The target was Probable cysteine-rich repeat secretory protein 6 (Gnk2-homologous domain) from Arabidopsis thaliana.

Target sequence: QPSQNLTDCNQFPDTYQSNRNTVLSTLRNHSSLGSYYFNATAGLSPNTVYGMFLCIGNISKTSCSNCVHSATLEMDKSCESHDTSFMFSDECMVRYSDNSF

Starting antibody Fv, numbered sequentially along each chain: VH: EVQLVQSGAEVKKPGASVKVSCKASGYTGTNAFFHWVRQAPGQGLEWIGGIQPLFRITKYRQKFQGRVTMTADTSTSTVYMELSSLRSEDTAVYYCARTRGIPTSGRFVYYVDVWGQGTLVTVSS VL: DVQVTQSPSSLSASVGDRVTITCRSSQSLLYSSGYNQLSWYLHKPGKAPQLLIYEATKRYSGVPDRFSGSGSGTDFTLTISSLQPEDFATYYCMQVWLFIVTFGQGTKVEIK

The predicted pose of the binder on its target:
């Protein structure tokens, strides 16, 4: 059977979760400033979080911001039902990890 | 309008490999995720795996791991599935399909909107 | 791992009958926006599958209004309010999220 790695994200310490929220907020803010790509880091080892977004294709800055906003909001809320450390759509990709990429 | 056009039927002997192509025509982006699905005679639809061409991210159903390879050529908007070590039970119609991921007001919506016409692969001695 | 299971495996019906097919998911498909990532497809021999319903309840473009979807979370239903001759087919529920597609085993709707 195929798998989506839908796991309970509460497996990470509160410090990691706080750093993740900081990264997602930073990515969201930079997309609102008109960036088509950004990466961010928050926190210290062993709870460092790395994040990035990329807007794909010839989309407007508004469409890029809306896509990143939607992805990061989904990532904020989805801890109990699925692992969303990597989100993509037709218009953007957003990712966070405990490892640099 | 997007269409997915697959390569033609194949007849293979056990132990051989087959490579099926799926060309996206019309308006399409390389952002989409493409899936391969098969239906053996008398059976339901079975997901084989998929590929996101832009990032070359692949995911295979465990039962096919080691026998399947999916690749993409973004310059020609074509995705490929190669299945090796063919057996008689691999006889099936193989479909490619495209998933839309549409961002809307704080969510993503996913569905498969376009399917290829299917490619019959027959494995016989 | 998400698994979806359909019921029944097959049914016999006459033109004009109301048909109900159910789909159960091993995990909730209700994502944070309050929408379910569950689709219904129709498949006839020799043809590609056709999308009927997405987000559990929304009819895809061109799908007749006799098709409706309902349910949320783990339990979903496809209803055909008055079966037509072209509706004899195999129906699948399907979950799509990111890279992963999971099919139900299918429900064959046959003429009585």

Every structure and change in binding described here was computed, and none was measured.

## Mutant 1: light-chain Phe99

Glutamine in place of light-chain Phe99, in CDR-L3, improved predicted binding. Both side chains lay against target Phe86 and Phe88, so the local contacts did not explain the gain. The pose shifted, however: light-chain Trp97 reached target Lys77 and light-chain Leu98 reached target Met75, while heavy-chain Asn31 traded target Ile56 for Phe88. A slimmer, polar side chain may have let the antibody settle differently. This mutant became the template, the design on which further substitutions were made.

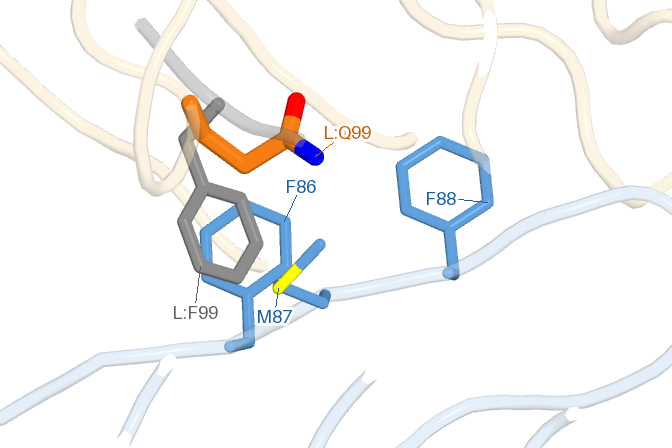
Glutamine (orange) in place of light-chain Phe99 (gray), with target Phe86, Met87 and Phe88 (blue) and the old binder overlaid on the new pose. These views use one predicted model apiece and draw its polar contacts as dashes; the text counts only contacts that most of the models share.

## Mutant 2: heavy-chain Pro103, light-chain Trp97

Leucines in place of heavy-chain Pro103 (CDR-H3) and light-chain Trp97 (CDR-L3) left predicted binding essentially unchanged. The proline had only grazed target Asp90, whereas its replacement packed against target Cys67. The light-chain leucine lost the tryptophan's contacts with target Lys77 and Ser78, and the pose moved. Gain and loss may have cancelled, and the template was kept.

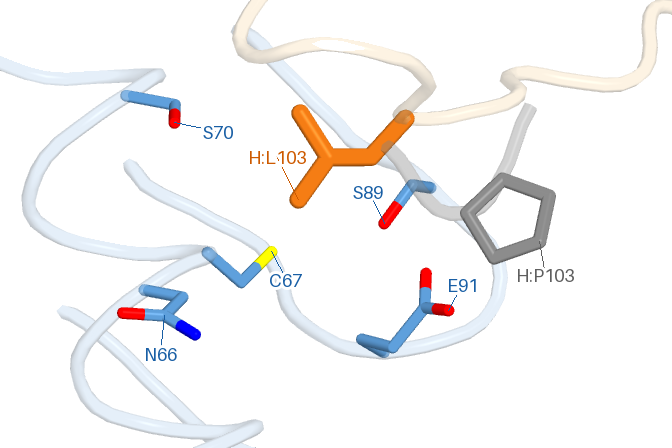
Leucine in place of heavy-chain Pro103 near target Asn66, Cys67 and Ser70, with the old binder overlaid on the new pose.

## Mutant 3: heavy-chain Asn31, light-chain Leu98

Leucine in place of heavy-chain Asn31 (CDR-H1), together with serine in place of light-chain Leu98 (CDR-L3), was predicted to destabilize the complex. The asparagine had rested on target Phe88, Ser89 and Asp90; in a shifted pose, the new leucine met target Leu54, Ile56, Cys92 and Met93. The serine exchanged packing against target Glu74, Met75 and Met87 for a hydrogen bond to the backbone of target Phe86. This mutant alone could not show which substitution was responsible, and the pair was dropped.

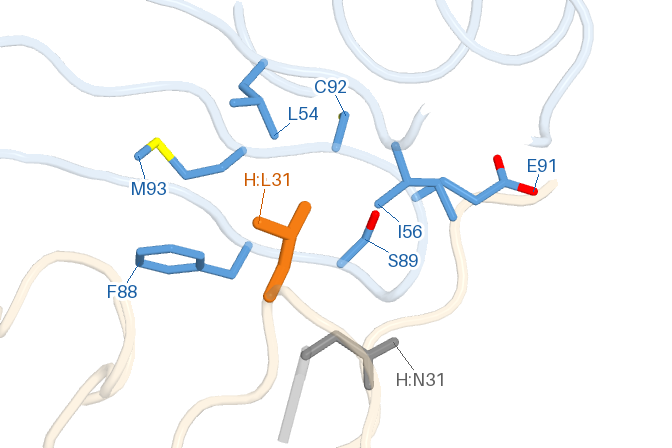
Leucine in place of heavy-chain Asn31, with target Leu54, Ile56, Phe88, Cys92 and Met93.

## Mutant 4: light-chain Tyr31

With serine in place of light-chain Tyr31 (CDR-L1), the predicted effect was neutral. The tyrosine had leaned on target Glu74, which the short serine hardly reached, and neighboring light-chain Ser32 lost a hydrogen bond to that glutamate. New packing of heavy-chain Phe55 and Ile57 against target Phe88 may have compensated. The template stood.

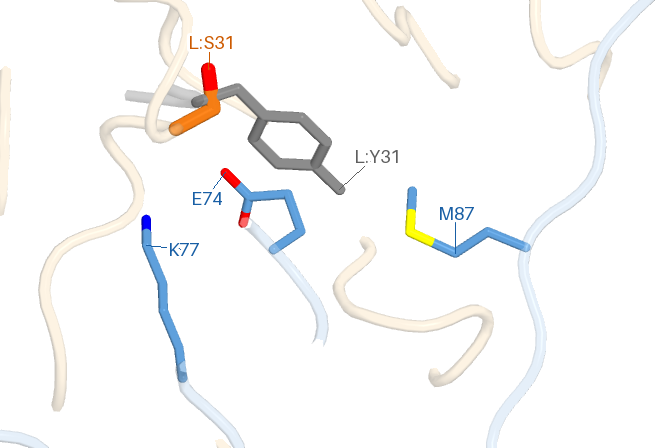
Serine in place of light-chain Tyr31, with target Glu74, Lys77 and Met87.

## Mutant 5: heavy-chain Thr58

Leucine in place of heavy-chain Thr58 (CDR-H2) reduced predicted binding. The threonine had made no lasting target contact and the leucine only brushed target Phe86, so the cost was probably indirect. Among other rearrangements, heavy-chain Asn31 and Phe33 left target Phe88, and the backbone of heavy-chain Gly106 lost its hydrogen bond to target Ser70. The β-branched threonine may have helped hold the loop's shape, and it stayed.

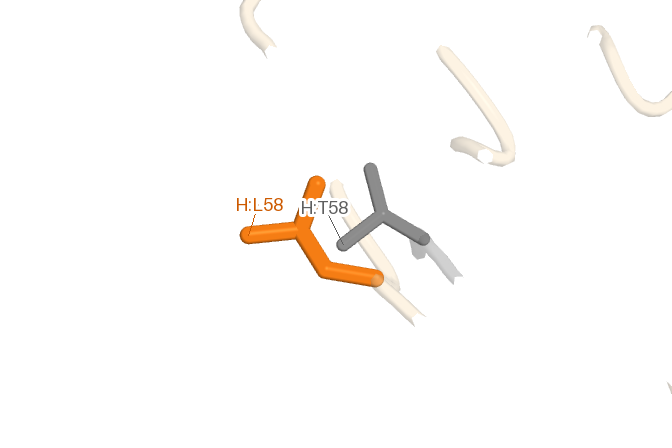
Leucine in place of heavy-chain Thr58, with no target residue near enough to draw.

## Mutant 6: heavy-chain Lys59

Glutamine in place of heavy-chain Lys59 (CDR-H2) made no appreciable difference to predicted binding. Both residues hydrogen-bonded to the backbone of target Thr84, suggesting that this contact did not need a positive charge. The glutamine also packed against target Phe86, without evident benefit, and was not adopted.

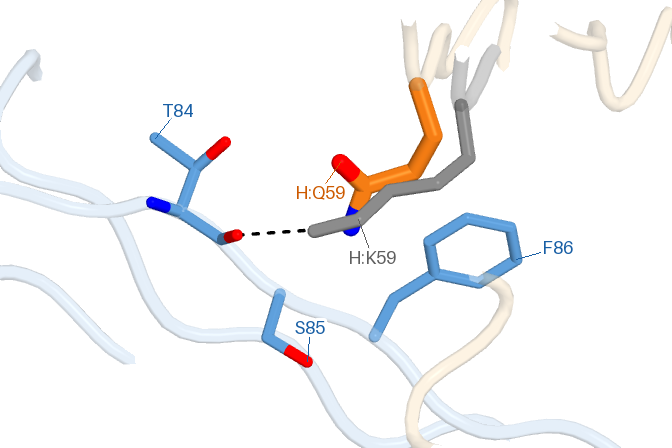
Glutamine in place of heavy-chain Lys59, with target Thr84, Ser85 and Phe86.

## Mutant 7: heavy-chain Phe55, light-chain Ser32

For valine in place of heavy-chain Phe55 (CDR-H2) and tyrosine in place of light-chain Ser32 (CDR-L1), the predicted effect was negative. The phenylalanine had touched target Met93, but the shorter valine found no consistent partner. The tyrosine lay against target Leu73 and Lys77 and kept a backbone hydrogen bond to target Glu74, but lacked the serine's side-chain bond to it. Either loss could have mattered, and the template remained as it was.

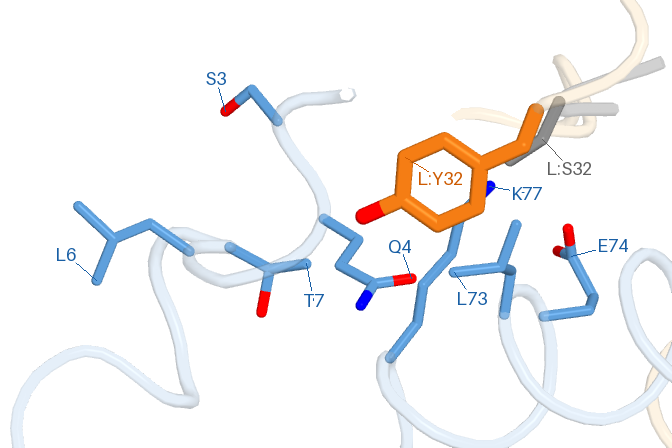
Tyrosine in place of light-chain Ser32, with target residues including Leu73, Glu74 and Lys77.

## Mutant 8: heavy-chain Gly29

Serine in place of heavy-chain Gly29 (CDR-H1) was predicted to leave the complex about as stable as before. The glycine had not engaged the target, and the serine merely skimmed target Asp90, probably too loosely for its hydroxyl to help. The glycine was retained.

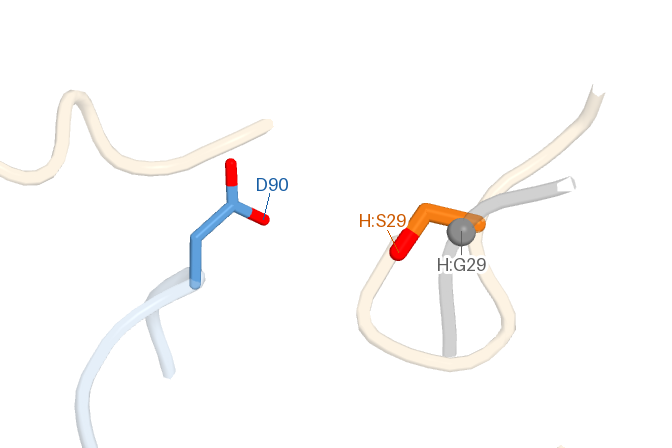
Serine in place of heavy-chain Gly29, with target Asp90.

## Mutant 9: heavy-chain Phe108, light-chain Ser32

With aspartate in place of heavy-chain Phe108 (CDR-H3) and isoleucine in place of light-chain Ser32, predicted binding was reduced. The aromatic ring had nestled between a target helix (Cys67, Ser70, Ala71) and target Met87, Phe88 and Ser89. Of these, the aspartate kept only Met87, and it brought a negative charge close to target Glu74. The isoleucine packed against target Pro2, Leu73 and Lys77, but its side chain could not hydrogen-bond to target Glu74. Lost aromatic packing and charge repulsion were plausible causes, although neither substitution was tested alone. Both were discarded.

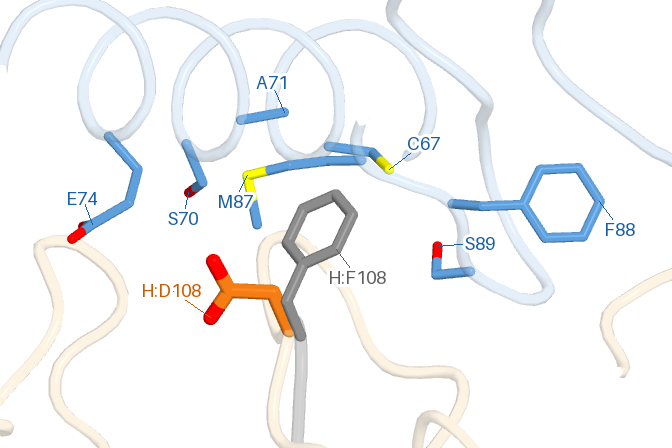
Aspartate in place of heavy-chain Phe108, with target Cys67, Ser70, Ala71, Glu74, Met87, Phe88 and Ser89.

## Mutant 10: heavy-chain Ala32

Serine in place of heavy-chain Ala32 (CDR-H1) left predicted binding about the same. Both small side chains made only glancing contact with target Phe88, and the added hydroxyl found no partner on the target. The template kept its alanine.

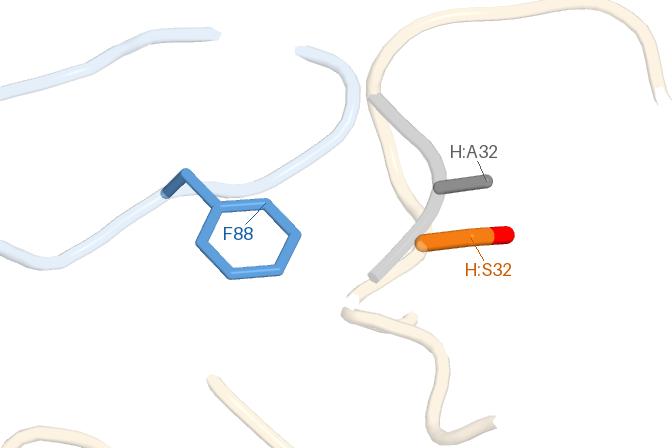
Serine in place of heavy-chain Ala32, with target Phe88.

## Mutant 11: light-chain Ser33 and Gln99

Tyrosines in place of light-chain Ser33 (CDR-L1) and Gln99 were predicted to destabilize the complex. The first swapped a hydrogen bond to target Ser70 for bonds to target Glu74 and packing against that residue and target Lys77. The second held on to target Phe86 but lost Phe88. The pose changed, and heavy-chain hydrogen bonds to target Thr84 and Ser70 disappeared. Accommodating both rings may have cost more than their new contacts returned, and neither was carried forward.

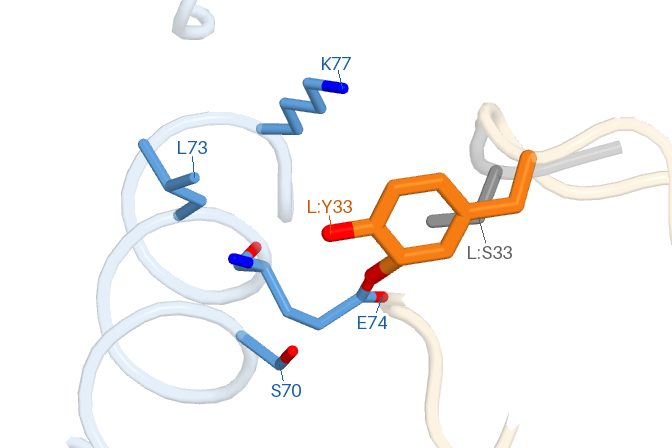
Tyrosine in place of light-chain Ser33 near target Ser70, Leu73, Glu74 and Lys77, with the old binder overlaid on the new pose.

## Mutant 12: heavy-chain Ile102, light-chain Trp97 and Gln99

This mutant had arginine in place of heavy-chain Ile102 (CDR-H3), histidine in place of light-chain Trp97 and tryptophan in place of light-chain Gln99. Predicted binding was roughly unchanged. The isoleucine had made no persistent contact, and the arginine scarcely reached target Ser89. The histidine gave up target Lys77 and Ser78 for a faint touch on Glu80. The new tryptophan preserved packing against target Phe86 and Phe88 and hydrogen-bonded to the former's backbone, perhaps offsetting that loss in a shifted pose. None of these entered the template.

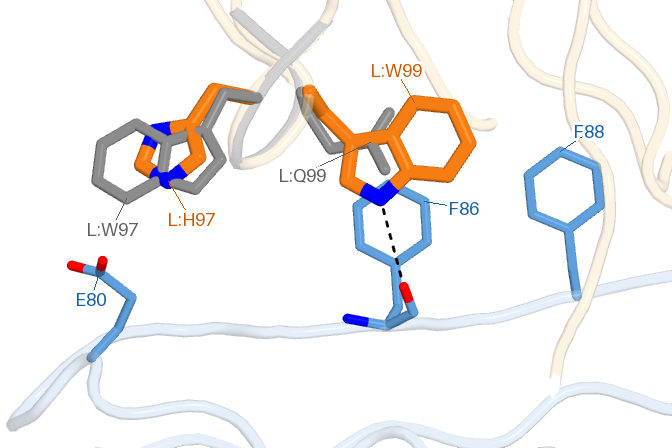
Tryptophan in place of light-chain Gln99 and histidine in place of light-chain Trp97 near target Glu80, Phe86 and Phe88, with the old binder overlaid on the new pose.

## Mutant 13: heavy-chain Thr99 and Pro103

Leucines in place of heavy-chain Thr99 and Pro103, both in CDR-H3, had a slightly positive predicted effect. Where the old residues had contributed little contact, heavy-chain Leu99 met target Phe88 and heavy-chain Leu103 met target Cys67, both suitably nonpolar partners. Meanwhile light-chain Leu98 left target Met75 and Met87, and light-chain Trp97 left target Lys77, which may have limited the gain. Heavy-chain Leu103 had also appeared in the neutral mutant 2, but neither new leucine was tested alone, so the credit went to the pair. This became the template.

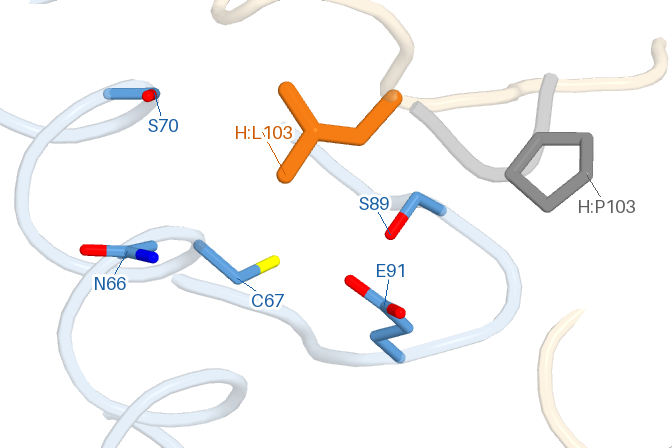
Leucine in place of heavy-chain Pro103 near target Cys67, Ser70 and Ser89, with the old binder overlaid on the new pose.

## Mutant 14: heavy-chain Asn31

Leucine in place of heavy-chain Asn31, this time alone, was predicted to stabilize the complex slightly. In this template the asparagine had touched target Ile56 and hydrogen-bonded to the backbone of target Ser89 and Cys92. The leucine gave up those bonds and packed against target Ile56, Cys92 and Met93, a hydrophobic patch that probably suited it better. In hindsight, this pointed to light-chain Ser98 as the liability in mutant 3, although the templates differed. The leucine was carried forward.

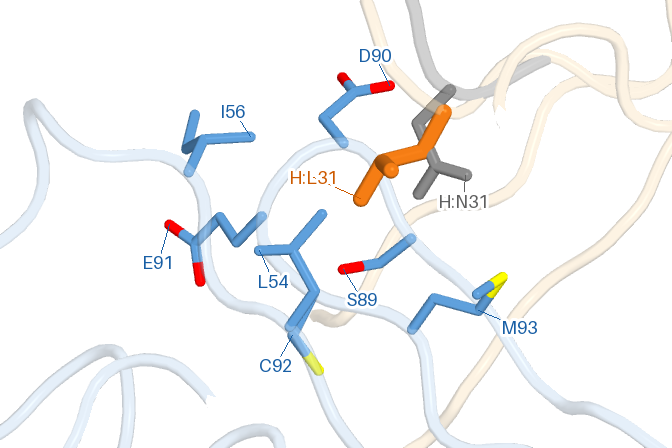
Leucine in place of heavy-chain Asn31, with target Ile56, Ser89, Cys92 and Met93.

## Mutant 15: heavy-chain Lys59, light-chain Leu98 and Gln99

Threonine in place of heavy-chain Lys59, histidine in place of light-chain Leu98 and asparagine in place of light-chain Gln99 together improved predicted binding. The threonine lost the lysine's bond to target Thr84 and most of its contact with target Phe86. The histidine settled against target His82, whereas the leucine had by then only grazed target Ser78 and Ser85. The asparagine left target Phe88, kept the packing and backbone bond that glutamine now made with target Phe86, and added a hydrogen bond to target Ser85. Light-chain Ser33 also gained bonds to target Glu74. This richer polar network may have produced the gain, but individual contributions could not be separated. All three substitutions were kept.

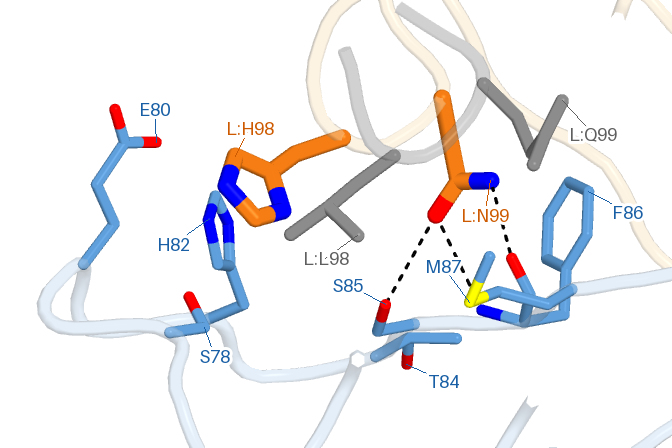
Asparagine in place of light-chain Gln99 and histidine in place of light-chain Leu98, with target residues including His82, Ser85 and Phe86.

## What the predictions favored

Mutant 15 was the best design overall, with a confidently modelled interface and far better predicted binding than the starting antibody. It carried heavy-chain Leu31, Thr59, Leu99 and Leu103, and light-chain His98 and Asn99.

Final sequence: VH: EVQLVQSGAEVKKPGASVKVSCKASGYTGTLAFFHWVRQAPGQGLEWIGGIQPLFRITTYRQKFQGRVTMTADTSTSTVYMELSSLRSEDTAVYYCARLRGILTSGRFVYYVDVWGQGTLVTVSS VL: DVQVTQSPSSLSASVGDRVTITCRSSQSLLYSSGYNQLSWYLHKPGKAPQLLIYEATKRYSGVPDRFSGSGSGTDFTLTISSLQPEDFATYYCMQVWHNIVTFGQGTKVEIK

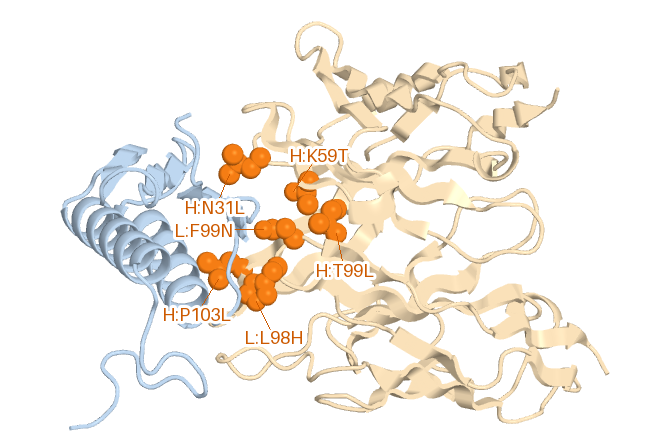
The whole final complex, with the target pale blue, the binder pale orange and the side chains that differ from the start as orange spheres.

In the heavy chain, the predictions favored hydrophobic side chains over the target's nonpolar surface. Heavy-chain Phe108 spanned the target's helix and strand, heavy-chain Phe33, Leu99 and Tyr110 gathered around target Phe88, and heavy-chain Leu103 covered target Cys67. Heavy-chain Leu31, Phe55 and Ile57 occupied the patch around target Met93. Target Asp90 supplied a polar anchor, through a salt bridge with heavy-chain Arg100 and a backbone hydrogen bond with heavy-chain Gly101, though neither position was varied.

In the light chain, they favored modestly sized polar residues: Ser32 and Ser33 to bond with target Glu74, histidine at 98 against target His82, and an amide at 99 beside target Ser85 and Phe86, although tryptophan was tolerated at 99 in one combination.

The predictions argued against leucine at heavy-chain 58. Less certainly, since these came in pairs, they also disfavored an acid at heavy-chain 108, a short side chain at heavy-chain 55, serine at light-chain 98, tyrosine at light-chain 99, and bulky residues at light-chain 32 or 33.